Nanobody swaps against an Acinetobacter DUF4154 protein

A proline at the start of a short helix sits within the site studied here, with leucines and charged side chains nearby. The target is a DUF4154 domain-containing protein from Acinetobacter, and the binder is a nanobody. All structures and effects on binding are computational predictions, and none is measured.

Target sequence: MKTLIKRLMLLCSFGWLSVTSHAISTHDLYITTLSILSYAKWDSNTSSRPILCVVDNPAIAQQFRQTIQQNKYNYQVSALSFEQLSRATCQAVFFSTLSAQEEQNAINNILKPPVLTFSSKNKQCEIGSAFCLYQHKQLTAFKVNLDSLGQSKVHVDPRVLLLAKTSER

Starting nanobody: QVQLVEYGGGSVQAGGYLRLSCVASGSIGSLYYAGWYRQAPGKERELVASIESDGTIDYADSVKGRFTISRDNAKNTVYLQMNSLKPEDTAVYYCAAIFKRRYAELYWGQGTQVTVSS

Modelled complex:
Amino acid sequence: MKTLIKRLMLLCSFGWLSVTSHAISTHDLYITTLSILSYAKWDSNTSSRPILCVVDNPAIAQQFRQTIQQNKYNYQVSALSFEQLSRATCQAVFFSTLSAQEEQNAINNILKPPVLTFSSKNKQCEIGSAFCLYQHKQLTAFKVNLDSLGQSKVHVDPRVLLLAKTSER
Amino acid sequence: QVQLVEYGGGSVQAGGYLRLSCVASGSIGSLYYAGWYRQAPGKERELVASIESDGTIDYADSVKGRFTISRDNAKNTVYLQMNSLKPEDTAVYYCAAIFKRRYAELYWGQGTQVTVSS
């Protein structure tokens, strides 16, 4: 009788489909960023959980922590001010408040490769961060700046571009 | 604008061979990445073989030793030589490429059918 009740409760979890259908379509900013990071190949010197530094946005840092925990990604999150970035150890850096030129200046003058860079503000992706995330037709999409990716000294498996789908192209 | 077109698909018997080509045209830069992907009915698209601008080549385990990717930069063409074909290789084969431009974008061909009968 108790085992049958447990199996009926698992069948009743079908009722969650209507609630989850409202949330199912989110390839959100955080999942997309962490999925891109799963294609990165860090140097053999990386011995522990890589650090994702989030610059000047504690709310985004907290969302990354929740997403990492919920999906069991192997990353730590460090919330930093821009001024703290020069003293930090980061395998990845997430920008959300800087202009493309300010991102490029940080890459050239402050960050210590190997370090992979992401932006949710820099939509043109011609300078600045290596991966530039934006919304397209209710999905998170991204562009890749190959020069900045080269500067990062991080190899990213090109299959990551399968995550960059748009509904048409 | 960039266009990719696949050639060389068709039907063969198991143990046969095919050579696919992917020809790029339009205002293209230098090739950063090219890959062959395949999708069988009801399956997800999977990598078959890829070649990067630095010469790094990768193969799916299921095709290693049977398939060979190569490129001819003068013709803007990427090849997939498929030897010892099996019925499991039956799929639509897609070319994908990334060119070095202001930013990277992935381009896809329309696909070519490969059918391997037992």
């Amino acid at each position: 009788m108790k085992t049958l009740i447990k199996r009926l409760m698992l069948l009743c979890s079908f009722g969650w489909l209507s609630v989850t259908s409202h949330a199912i379509s989110t390839h959100d900013l955080y999942i997309t960023t962490l999925s891109i990071l799963s294609y990165a190949k860090w140097d053999s010197n990386t011995s522990s959980r890589p650090i994702l530094c989030v610059v000047d946005n504690p709310a985004i840092a907290q969302q990354f922590r929740q997403t990492i925990q919920q999906n069991k990604y192997n990353y730590q999150v460090s919330a930093l001010s821009f001024e703290q970035l020069s003293r930090a150890t980061c395998q990845a850096v997430f920008f959300s408040t800087l202009s493309a030129q300010e991102e490029q200046n940080a890459i050239n003058n402050i960050l210590k490769p190997p370090v992979l860079t992401f932006s949710s503000k820099n939509k043109q992706c011609e300078i600045g961060s290596a991966f530039c995330l934006y919304q397209h037709k209710q999905l998170t999409a991204f562009k890749v700046n190959l020069d900045s990716l080269g500067q990062s000294k991080v190899h990213v498996d090109p299959r990551v571009l399968l995550l960059a789908k748009t509904s048409e192209r | 604008q960039v266009q990719l077109v696949e050639y060389g698909g068709g039907s063969v018997q198991a143990g046969g061979y095919l050579r696919l080509s992917c020809v790029a045209s339009g205002s293209i830069g230098s090739l950063y990445y090219a890959g062959w992907y395949r999708q069988a009915p009801g399956k997800e698209r999977e990598l078959v073989a890829s070649i990067e601008s630095d010469g790094t080549i990768d193969y799916a385990d299921s095709v290693k030793g049977r398939f060979t990717i190569s490129r001819d930069n003068a013709k803007n063409t990427v090849y997939l030589q498929m030897n010892s074909l099996k019925p499991e290789d039956t799929a639509v084969y897609y070319c994908a490429a990334i060119f070095k431009r202001r930013y990277a974008e992935l381009y896809w061909g329309q696909g070519t059918q490969v059918t391997v009968s037992s």

Numbering is sequential along each chain, without an antibody scheme. In the starting model, binder Y33 and E52 rest on that proline, target P158. Binder Y32 and CDR3 cover the target's L146 and L161, while framework Y37 and W108 meet target L162. Every swap is in the binder and is made on the best design so far.

1. The A104W variant is predicted to bind the target far worse. In CDR3, A104 forms a backbone hydrogen bond with target V144 and nestles against V144 and L146. With tryptophan, no reliable pose emerges, probably because the large ring cannot fit where the backbones come so close. A104 stays.

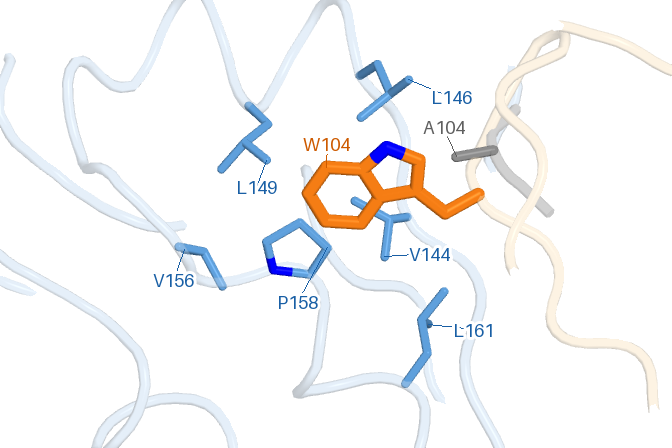
A104W near target V144, L146 and L161, with the old side chain gray, the new one orange and target residues blue. Dashes in these pictures mark polar contacts in a single prediction; only those that persist from model to model count as bonds in the text.

2. Introducing T56R/D58K into CDR2 greatly increases the predicted affinity. T56 has no stable contact, whereas R56 lies against target H155 and hydrogen-bonds to it. D58 pairs with target R159, while K58 forms a salt bridge with target D157, despite the nearby positive charge of R159. The pose shifts, and binder E52 also gains a hydrogen bond to H155. The added polar pairing plausibly helps, though this candidate cannot separate the swaps. Both are carried forward.

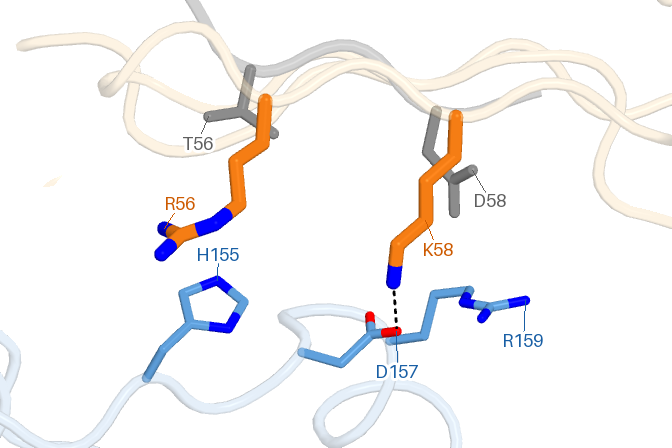
T56R/D58K with target H155, D157 and R159.

3. Once K100H is made in CDR3, the binder is expected to grip the target about as tightly as the best design so far. K100 leans on target L146 and forms a salt bridge with target D147. In a shifted pose, histidine keeps only the L146 contact, which suggests that this bridge is dispensable. With no gain, K100 stays.

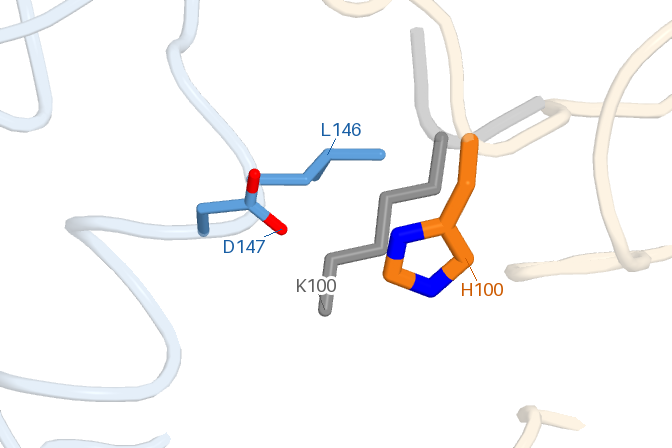
K100H beside target L146 and D147, with the old binder laid onto the new pose.

4. For Y103L/L106M in CDR3, predicted affinity is severely compromised. Position 103 leaves target K143 for L146. L106 only grazes target L161, L162 and T166, whereas M106 rests on L162. As the pose shifts, binder R102 loses its packing and salt bridge with target E126, and A104 loses its backbone bond to target V144. Binder Y33 gains contact with target R159, but binder K58 nears the like charge of target K41. The disturbed CDR3 anchoring may explain the drop. Neither swap is kept.

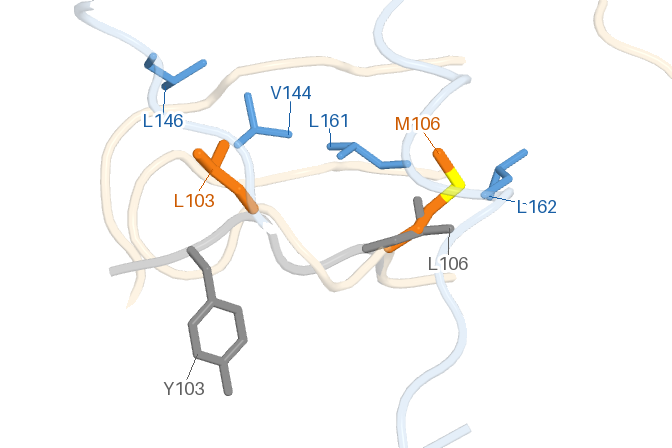
Y103L/L106M near target V144, L146, L161 and L162, with the old binder laid onto the new pose.

5. Y103L alone improves predicted affinity. The tyrosine lies against target K143, while leucine settles on target C125 and E126 in a shifted pose. Binder R102 gains a backbone hydrogen bond with target L146, and binder L106 now contacts target L162, although K100 leaves L146. The smaller side chain seems to let CDR3 seat better. This also implicates L106M in the previous loss, at least in combination with L103. Y103L is carried forward.

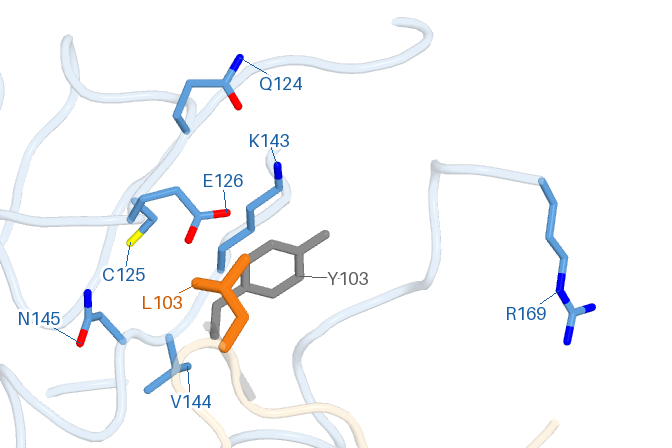
Y103L with target C125, E126 and K143.

6. Against the target, the K100T form is predicted to perform worse than the best design so far. By now K100 has no persistent target contact, and threonine merely brushes target L146. Elsewhere, binder L103 slips off target E126. The direct contacts do not explain the loss. Since histidine was tolerated earlier, threonine's branching near the backbone may disturb the loop. K100 stays.

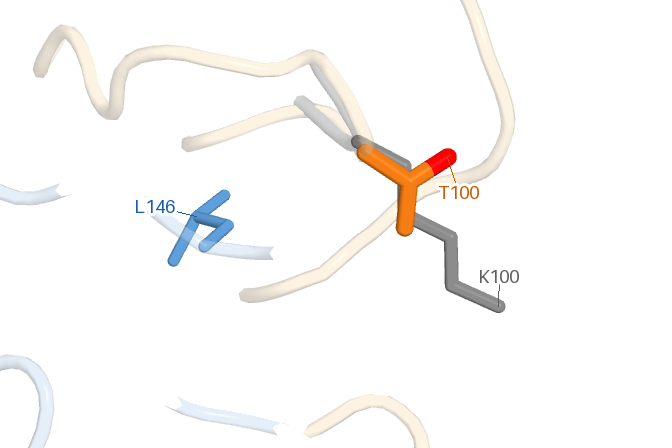
K100T beside target L146.

7. The E52M variant binds the target worse in the model. This CDR2 glutamate touches target H155 and P158 and hydrogen-bonds to H155. Methionine keeps the packing but loses the bond, so nonpolar bulk appears to be a poor substitute. Binder Y32, Y37 and L103 also lose contact with target P158, L162 and E126, respectively. E52 is retained.

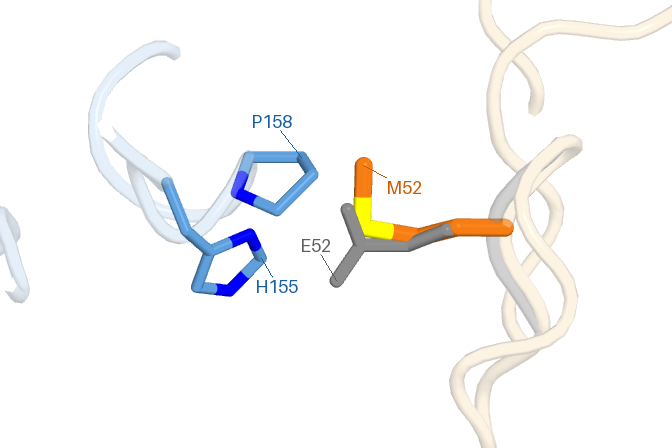
E52M with target H155 and P158, with the old binder laid onto the new pose.

8. Introducing I98L into CDR3 sharply decreases the computed affinity. Both side chains contact target L161, but with leucine, binder Y32 comes away from target P158, L103 from target E126, and L106 from target L162. The two residues are isomers, so shape is the likely issue: isoleucine's branch near the backbone may hold its neighbors in place. I98 stays.

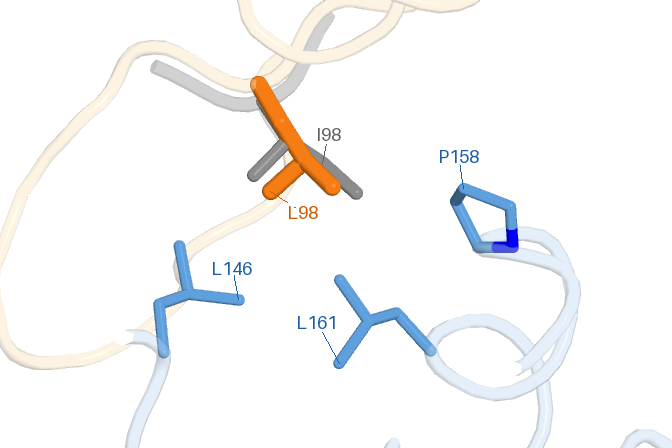
I98L among target L146, P158 and L161.

9. Once R102T is made in CDR3, the binder is predicted to grip the target more tightly than the best design so far. R102 lies against target E126, hydrogen-bonds to its backbone and forms a salt bridge with target D147. Threonine gives up those polar links but hydrogen-bonds to D147, keeping both the E126 packing and the backbone bond with target L146. A short polar side chain may serve this acidic patch with less flexibility to lose on binding. R102T is carried forward.

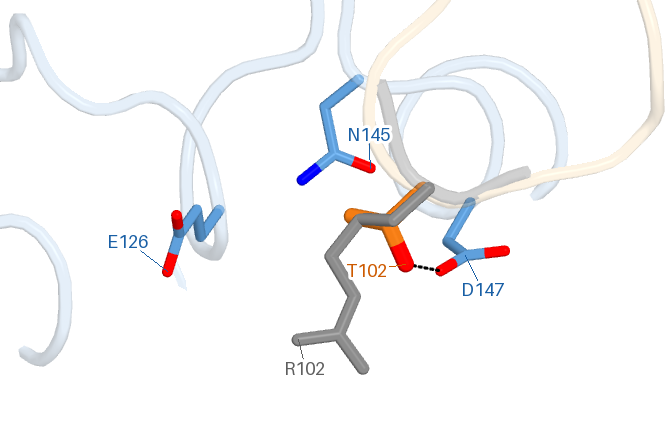
R102T with target E126, N145 and D147.

10. With I98P, modelled affinity is severely compromised. Isoleucine sits against target L161, whereas the proline candidate yields no dependable pose, so its contacts cannot be read. Proline restricts the backbone and lacks an amide hydrogen, which could distort the base of CDR3. As with leucine, being nonpolar is apparently not enough. I98 stays.

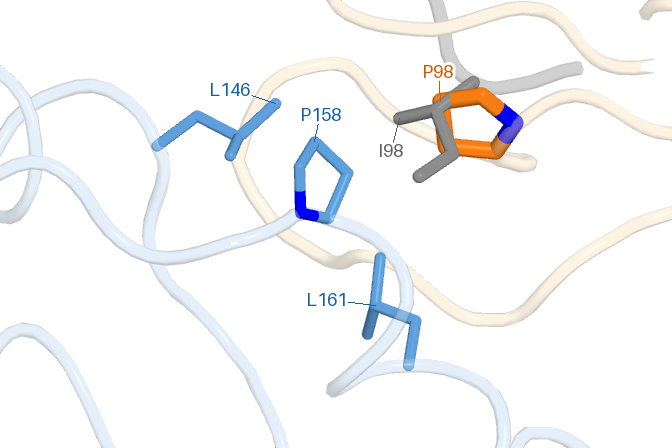
I98P near target L146, P158 and L161, with the variant laid onto the earlier design's pose.

11. E52I greatly weakens predicted affinity. Isoleucine still touches target P158 but cannot make glutamate's hydrogen bond to target H155. Binder Y32 also loses P158, and L106 loses target L161. Methionine and isoleucine both remove the same bond and both fare worse, which suggests that position 52 needs a polar partner for the histidine. E52 is retained.

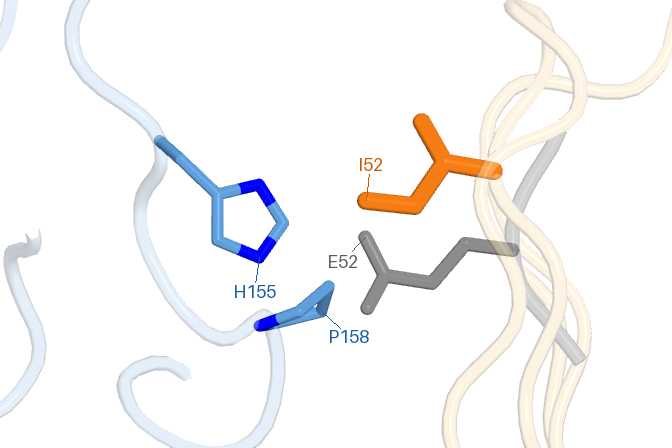
E52I with target H155 and P158.

12. Against the target, the R56L form is computed to perform on a par with the best design so far. Arginine packs against target H155 and hydrogen-bonds to it, while leucine hardly reaches it. Those contacts therefore seem to add little. The gain in candidate 2 may owe more to D58K, though that swap is not tested alone. R56 stays.

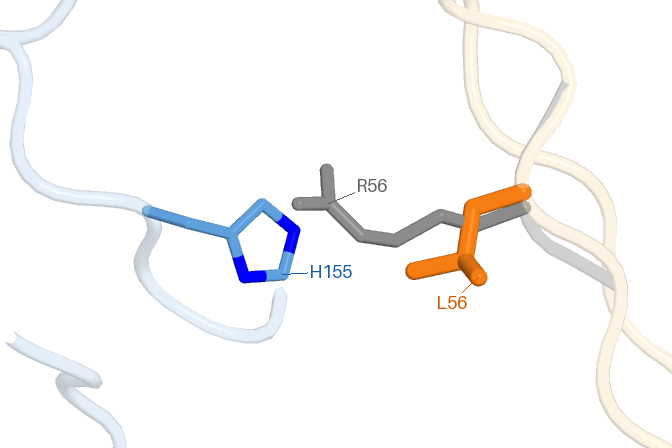
R56L beside target H155.

13. The T102A variant is expected to bind the target far worse. Alanine preserves the backbone bond with target L146 but loses threonine's packing on target E126 and its hydrogen bond to target D147. Arginine and threonine both engage these acidic residues, so smallness alone is unlikely to explain threonine's advantage. T102 is kept.

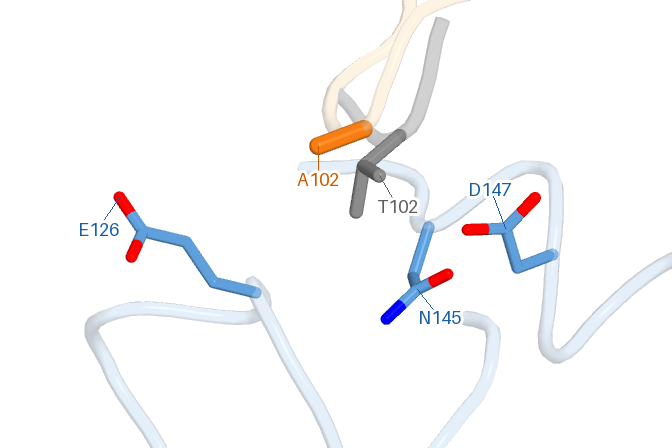
T102A with target E126, N145 and D147.

14. Introducing A104V sharply decreases the predicted affinity. Alanine fits against target V144, L146 and L161 and makes its backbone bond with V144. Valine retains only the L146 contact. The pose shifts, and binder T102 loses its hold on target E126, L146 and D147. Together with the tryptophan result, this points to a space too tight for even modest growth. A104 stays.

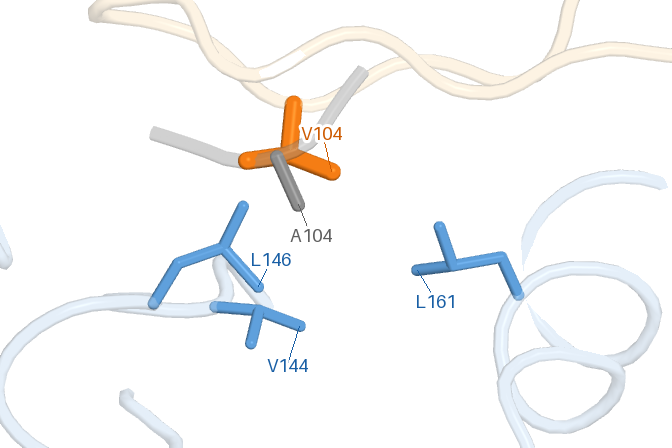
A104V among target V144, L146 and L161.

15. Once Y32D is made in CDR1, the binder is expected to grip the target far more loosely than the best design so far. The tyrosine ring spans target L146 and P158, while aspartate only skims L146. The swap removes broad packing and puts a charge beside a nonpolar surface, both probably costly. Y32 stays.

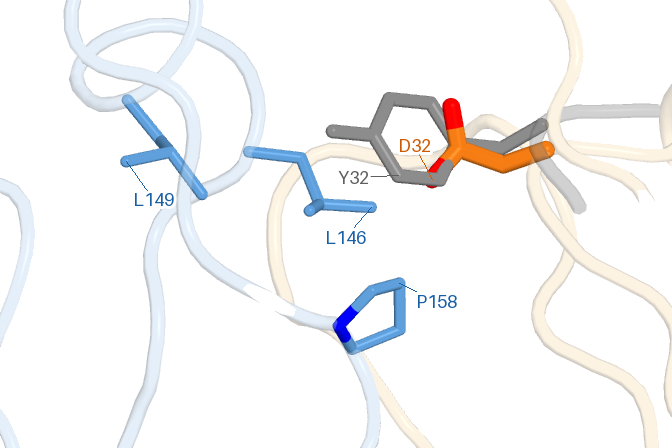
Y32D near target L146, L149 and P158.

16. For L103Y, predicted affinity is severely compromised. The restored tyrosine leaves target C125 and returns to K143, while binder T102 loses its backbone bond with target L146 and its hydrogen bond to target D147. This mirrors candidate 5 and suggests that leucine helps position the neighboring residue. L103 is kept.

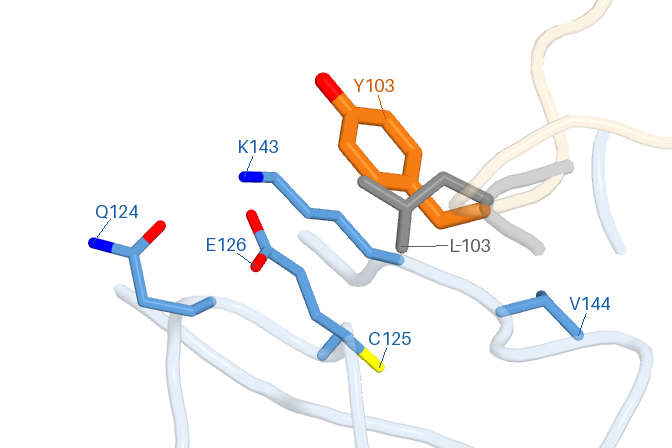
L103Y with target C125, E126 and K143.

The best design overall is candidate 9, carrying T56R/D58K/R102T/Y103L. It is predicted to bind far better than the starting nanobody, with a confidently modelled interface.

Final sequence: QVQLVEYGGGSVQAGGYLRLSCVASGSIGSLYYAGWYRQAPGKERELVASIESDGRIKYADSVKGRFTISRDNAKNTVYLQMNSLKPEDTAVYYCAAIFKRTLAELYWGQGTQVTVSS

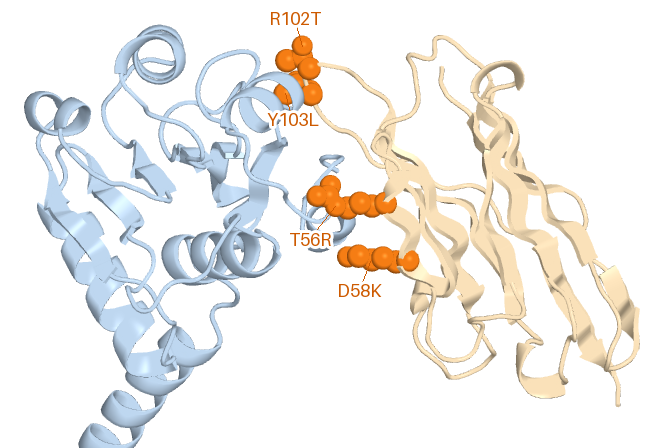
The whole final complex, with the target pale blue, the binder pale orange and side chains that differ from the start as orange spheres.

For this target, the predictions favor a closely fitted nonpolar center. The binder's aromatic Y32 covers target L146 and P158, isoleucine at 98 meets target L161, and alanine at 104 leaves room for backbone pairing with target V144. Binder L106, Y37 and W108 cover target L162, while Y33 and L47 meet target P158 and R159, although the aromatic residues among these and L47 are not varied here.

Around that center, the predictions favor short, polar threonine at binder position 102 for target E126 and D147, and leucine at 103 against target C125. In CDR2 they favor glutamate at 52 for target H155 and, less certainly, lysine at 58 for target D157. Position 56 tolerates leucine, and position 100 tolerates histidine in an earlier design but not threonine in a later one. They disfavor larger side chains at 104, leucine or proline at 98, nonpolar residues at 52, aspartate at 32, alanine at 102, tyrosine at 103 and, alongside L103, methionine at 106.